# A minibinder interface with a DUF3090 family protein

## The starting design and its contacts

The starting design was a 66-residue minibinder that laid a helix and two strands against a largely helical surface of its target, a DUF3090 family protein from Chloroflexota.

Target sequence: MNNYYVRNIENIECVSIGSPGNRTFFLSLTNFNKVQEETRNESKIKIWLEKEQLVSLYLLLKSPEETQDKIEDNFIENFGVFNLEVKGTDFSLDSDSKTCKLIFLSEEINEENILIKIYIYLDKLQAENLGDKIIKVCESGRKKCPLCHLPKNLDGTCDGSPCFKKNGHINLN

Starting binder sequence: PEPVRFELTIIAKRRNGRLIFEHSLRRRMDVDVIVELVEAVIRIFTADDPDIRIFIYVEPLEEREQ

Folding the sequences together gives this model.
């Protein structure tokens, strides 16, 4: 099992690809583990996750259970610059008053049976923002209605309601 | 009043009854947090499948089970 440690992250994004019903998702972490006055480096991680895994992650991020043990995040300042693309298989989150330690169990995307464990250290604001990005991305796969501009559900409603601009009747001219 | 410990269970099934998601969260939460989580989950699952069935259970927990 290969262990990777990630801290001081500048960019965390949740990304979706495809159309409603056929979307795939990944988390993208870039520009982390910077040394001293480095403003940018080539570090990046892409973690592929299913929507259901993202929902579970969202629940953990928005309602973390605090650990009794203090989370140490001040040892080795530079864990190195690396690039990973993995398929997430499981994850957990430990939290104390200032730090969320998010742990992914994963497999390298191109080689099955290469197990990779990724430790991600977030402050509380970063963890909350990640949760917010997850919901925004997961719900944003809907097309916008050309009339009312609300997200259009597959059932034809505009964000759960009949279209304000379409009267809701089937009698269209 | 102080937040109590709740179990929040979310289940999502396709119209044909196939289970696609089940997660239980046991945390000390207030009502506002529970509502926020439920709204988010509904929005996420309905984004891709309008026929999905979502079941939500909220139960206050005793300090220990007997």

All structures and outcomes were computed, and none was confirmed by experiment.

The binder helix placed L37, A40, V41, I44 and F45 along a mostly nonpolar patch around target V55, Y58, L59 and I135. From the strands, binder I10, F21 and H23 covered the adjoining surface at target E52, V55, S56 and L59. Salt bridges lined the edges, joining binder R27 to target E65, binder E36 to target K62, binder R43 to target E139, and binder D48 to target R23 and K51.

Each trial edited the best binder so far, called the reference, and was compared with it.

## The second strand and the helix face

Trial 1 made the edit F21→L on the second strand, where the phenylalanine lay against target E52 and V55. The change left the binder's predicted affinity about the same. Leucine touched the same residues, suggesting that this contact did not require an aromatic ring. The starting design remained the reference.

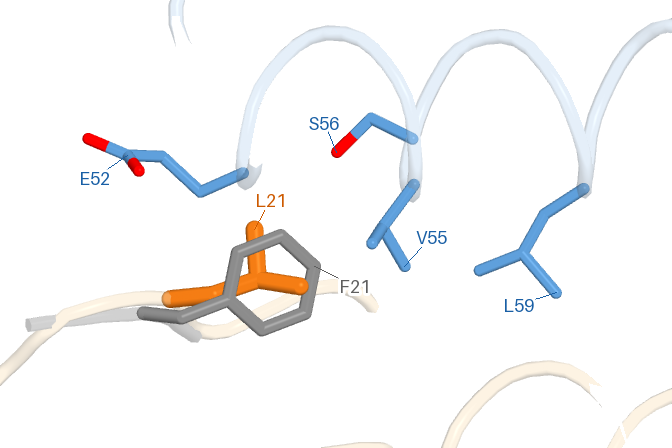
Binder F21→L beside target E52, V55, S56 and L59, with the old side chain in gray, the new one in orange and target residues in blue. Each close-up shows one of several predicted models, with close polar atoms joined by dashes; some don't hold up in repeat predictions, and the text doesn't count them.

Trial 2 introduced A40→L in the helix, at an alanine that rested on target Y58 and I135. The resulting complex was predicted to be less tight than that of the reference, and the edit was dropped. Leucine kept those contacts and reached target E139, but binder R43 and A47 no longer packed against that glutamate, and binder I10 left target L59. The added bulk probably disturbed the surrounding fit.

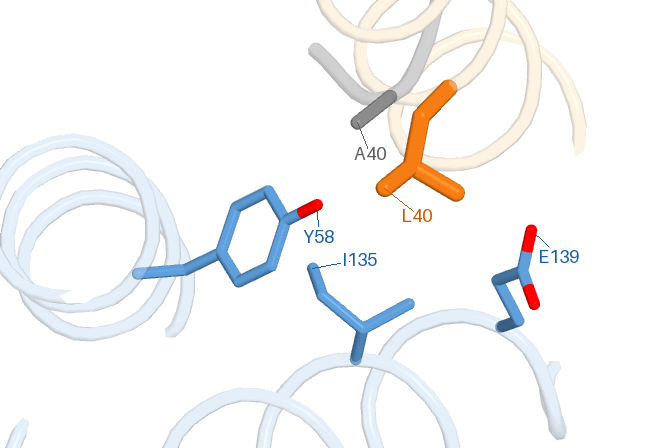
Binder A40→L with target Y58, I135 and E139.

Trial 3 made M29→I in a loop, where the methionine only grazed target S63. In this variant, modelled binding was about as strong as in the reference. Isoleucine had no consistent target contact, although binder F21 gained one with target S56. The loop position seemed too peripheral to matter much, and the edit was not kept.

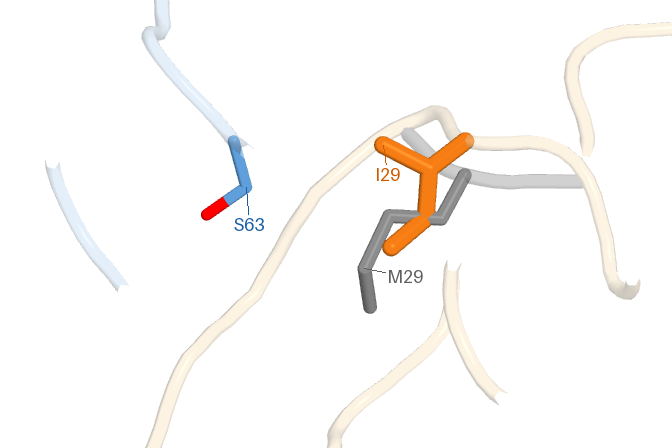
Binder M29→I with target S63.

Trial 4 combined R27→I/L37→D. On the strand, R27 had hydrogen-bonded to the backbone of target S63 and paired with E65, while the helix residue L37 had lain against target Y58, L59 and K62. The computed verdict was reduced binding, and the pair was discarded. The binder shifted, with I27 only brushing the target and D37 forming a salt bridge to target K62 but losing Y58. Either the lost arginine interactions or a carboxylate beside nonpolar surface could have been responsible.

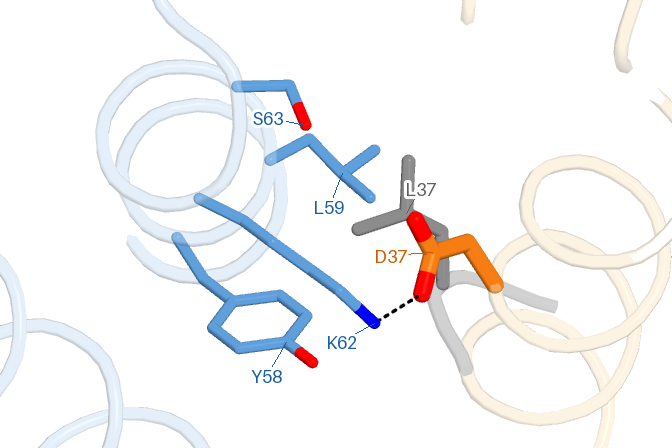
Binder L37→D with target Y58, L59, K62 and S63.

Trial 5, L37→F/V41→I, enlarged two helix residues, the leucine on target Y58, L59 and K62 and the valine on target V55. Together the edits hurt predicted binding, so neither was retained. Phenylalanine added a contact with target S63, whereas isoleucine scarcely reached V55. Larger side chains may have kept the helix from seating closely, though the trial did not separate their effects.

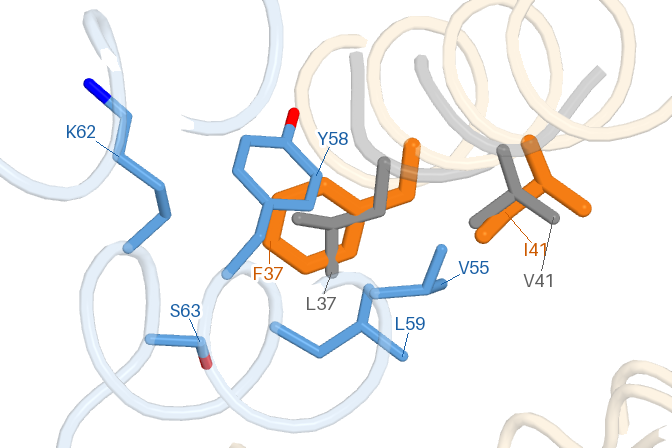
Binder L37→F/V41→I with target V55, Y58, L59, K62 and S63.

## The polar edges

Trial 6 removed two arginines through R26→A/R43→A. R26, on the strand, had no consistent target contact, while R43, on the helix, formed the salt bridge with target E139. The change increased the binder's predicted affinity, and this variant became the reference. A43 still touched target E139, and binder L25 gained contact with target L59. The salt bridge thus appeared dispensable, but the contacts did not clearly explain the gain, and neither edit could be credited alone.

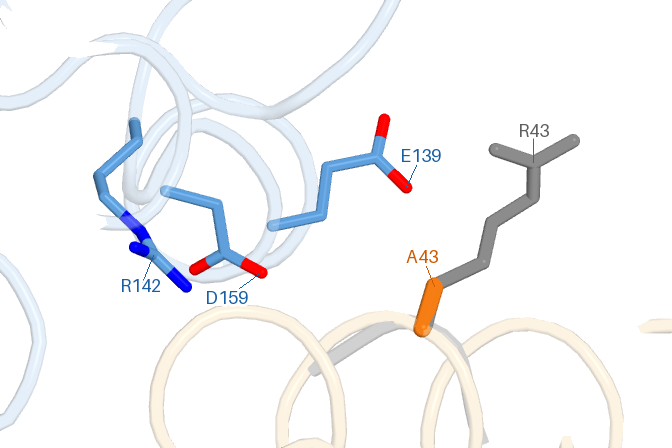
Binder R43→A with target E139, R142 and D159.

Trial 7 made I20→H on the second strand, where the isoleucine had only glancing contact with target E52. The modelled complex was about as tight as that of the reference. Histidine packed against E52 and hydrogen-bonded to it, perhaps gaining little because both groups could otherwise bond with water. The reference kept I20.

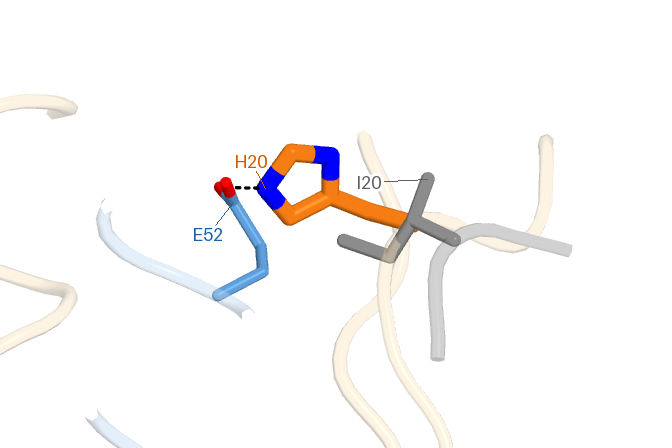
Binder I20→H with target E52.

Trial 8 altered opposite ends of the interface with R27→H/D48→E. R27 had touched target S63 and paired with E65. D48 had rested on target P20 and G21, hydrogen-bonded to the G21 backbone, and formed salt bridges with target R23 and K51. In this variant, predicted binding was weaker than in the reference, and both edits were dropped. Histidine hydrogen-bonded to target S63 but lacked the salt bridge, while glutamate preserved the polar interactions but no longer packed against G21. The cost may have come from the missing charge pair, the longer acidic side chain, or both.

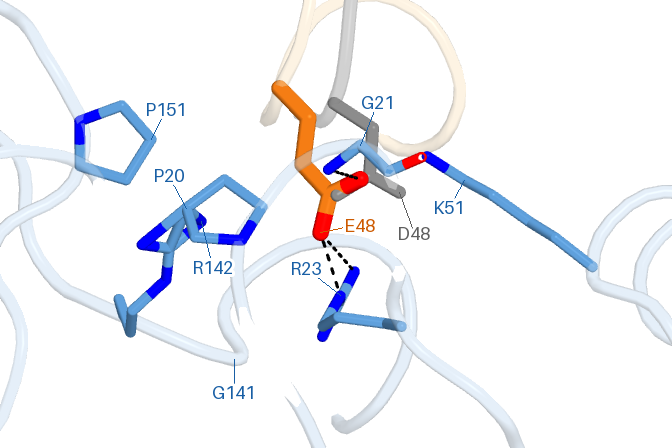
Binder D48→E with target P20, G21, R23, K51, G141, R142 and P151.

## Along the binder helix

Trial 9 made A40→P at the alanine facing target Y58 and I135. The computed verdict was improved binding, and proline joined the two alanine edits in the reference. P40 packed against target I135, and the backbone of binder L37 gained a hydrogen bond to target Y58. Binder F21 and H23 also reached target S56 and L60, respectively, although some helix contacts with target E139 and K51 were lost. Proline usually disrupts helices because it lacks a backbone NH, but here its compact, rigid ring may have adjusted the helix to suit the target.

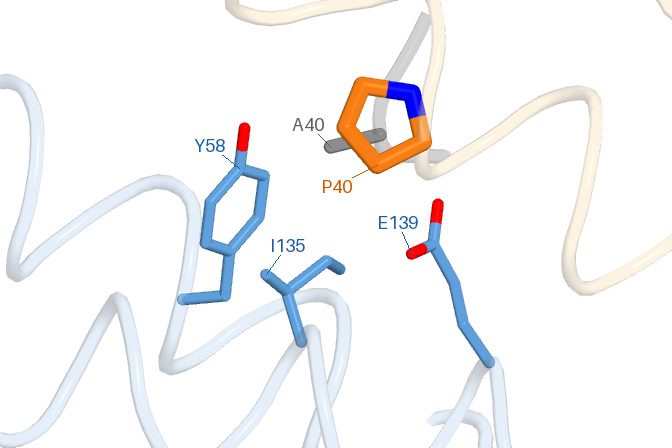
Binder A40→P with target Y58, I135 and E139.

Trial 10 introduced A47→R, at an alanine whose backbone hydrogen-bonded to target R142. This edit made no appreciable difference to predicted binding and was not kept. Arginine lay against target E139 and hydrogen-bonded to its backbone, while binder D48 lost its salt bridge with target K51. The gains and losses may have cancelled.

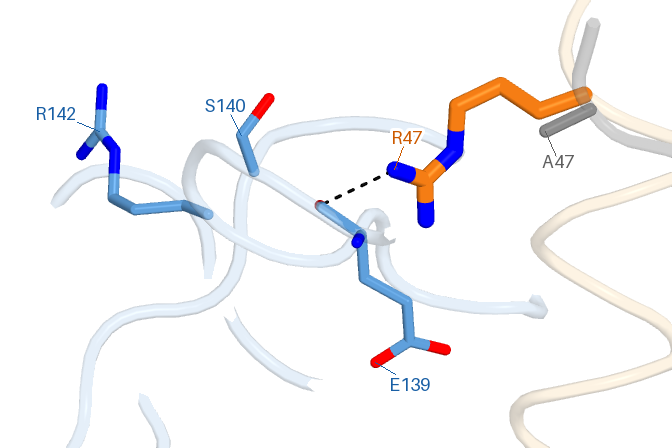
Binder A47→R with target E139, S140 and R142.

Trial 11, P40→G, removed the ring that rested on target I135. The change decreased the binder's predicted affinity, so proline stayed. Glycine hardly touched target Y58 or I135, and the hydrogen bond from the binder L37 backbone to Y58 disappeared. New contacts elsewhere, including a salt bridge from binder E36 to target K62, did not compensate. Taken with the leucine result, this suggested that position 40 suited a compact side chain on a restrained backbone.

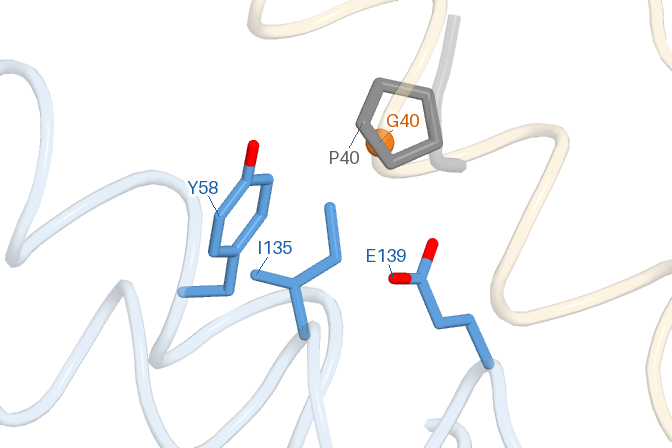
Binder P40→G with target Y58, I135 and E139.

Trial 12 made I44→F, where the isoleucine sat among target K51, V55, I135, C138 and E139. The complex was predicted to be far less tight than that of the reference, and the edit was rejected. The ring reached target F25 and L54 but gave up I135 and E139, and binder H23 lost target L60. The site probably could not take so large a group without compromising the fit around it.

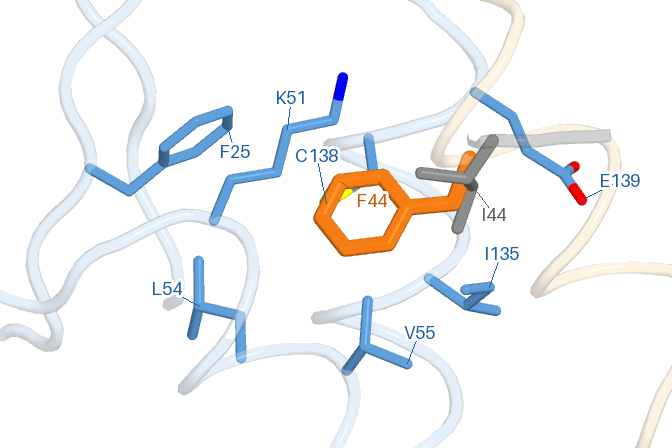
Binder I44→F with target F25, K51, L54, V55, I135, C138 and E139.

Trial 13, V41→R/I44→L, replaced the same isoleucine along with the valine that touched target V55 and Y58. In this variant, predicted binding was far weaker than in the reference, and neither edit was kept. No reliable bound arrangement emerged, so new contacts could not be assigned. A long, charged arginine on nonpolar surface was a plausible cause, but the leucine might also have contributed.

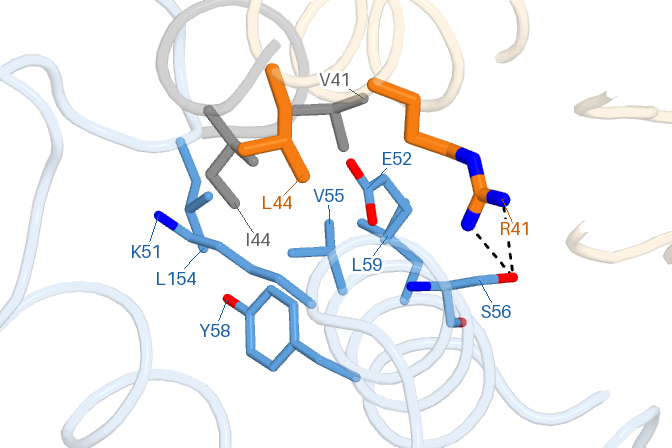
Binder V41→R/I44→L with target K51, E52, V55, S56, Y58, L59 and L154.

Trial 14 tested L37→F alone. The leucine lay against target Y58, L59 and K62, with its backbone hydrogen-bonded to Y58. The edit hurt predicted binding severely and was discarded. Phenylalanine retained the hydrogen bond but traded packing on target Y58 for S63, suggesting that the ring fitted this surface poorly. The direction agreed with trial 5, although there, in a different background, the ring had kept its Y58 contact.

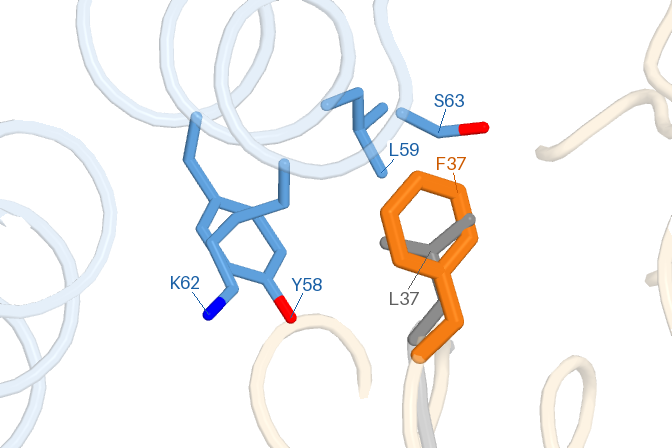
Binder L37→F with target Y58, L59, K62 and S63.

## The surface around target K51 and V55

Trial 15 made I44→A, shortening the side chain that contacted target K51, V55, I135, C138 and E139. The computed verdict was improved binding, and the variant became the reference. Alanine still touched target C138 and E139, and its backbone hydrogen-bonded to K51. Binder F45 gained packing on target K51, and binder D48 gained packing and a hydrogen bond at the backbone of target G21. The smaller residue probably let this part of the helix settle closer, consistent with the large penalty for phenylalanine.

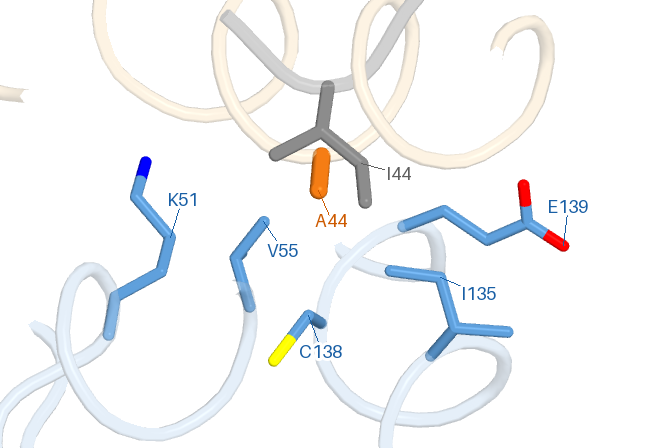
Binder I44→A with target K51, V55, I135, C138 and E139.

Trial 16 combined F21→A/F45→Y. On the strand, F21 had covered target E52, V55 and S56, and on the helix, F45 had covered target K51, E52 and V55. The change left the binder's predicted affinity essentially unaltered and was not adopted. Tyrosine kept the contacts of F45, while alanine touched only E52. Binder H23 gained target E52 and V55, and binder R5 paired with target E65, possibly offsetting packing lost here and at target Y58, L59 and L60.

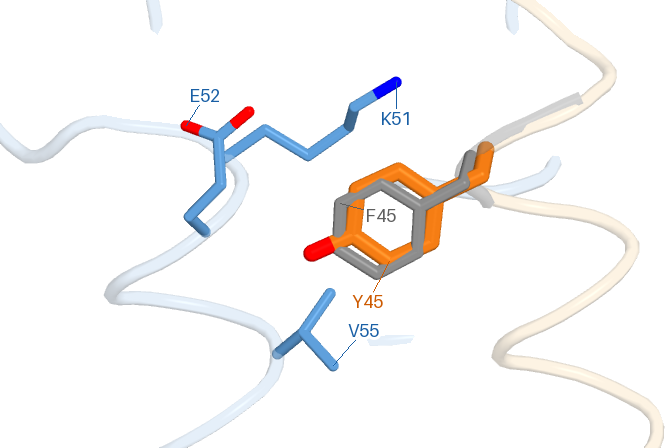
Binder F45→Y with target K51, E52 and V55.

## The interface as a whole

The best design came from trial 15 and carried R26→A/A40→P/R43→A/I44→A. Its interface was modelled with confidence, and its predicted binding was far better than that of the starting design.

Final binder sequence: PEPVRFELTIIAKRRNGRLIFEHSLARRMDVDVIVELVEPVIAAFTADDPDIRIFIYVEPLEEREQ

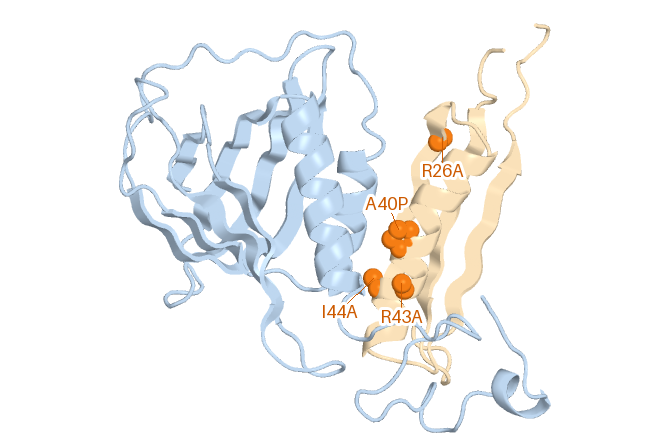
The whole final complex, with the target in pale blue, the binder in pale orange and side chains that differ from the start as orange spheres.

Against this target, the predictions favored a closely fitting helix with modest nonpolar side chains: leucine at binder position 37 against target Y58, L59 and K62, proline at 40 against target I135, valine at 41 against target V55 and Y58, and alanine at 44 against target C138 and E139. Position 45 carried an aromatic ring over target K51, E52 and V55. On the strands, binder I10 and H23 covered target L59 but were never varied, while position 21 tolerated leucine.

At the edges, the predictions favored keeping binder R27 opposite target E65 and binder D48 opposite target R23 and K51, although both were changed only in paired edits. Alanines at binder positions 26 and 43 were together preferred to arginines, and new side-chain hydrogen bonds at 20 or 47 brought no evident benefit. The predictions argued against phenylalanine at 37 or 44, against leucine or glycine at 40 and, less certainly, against aspartate at 37 or arginine at 41.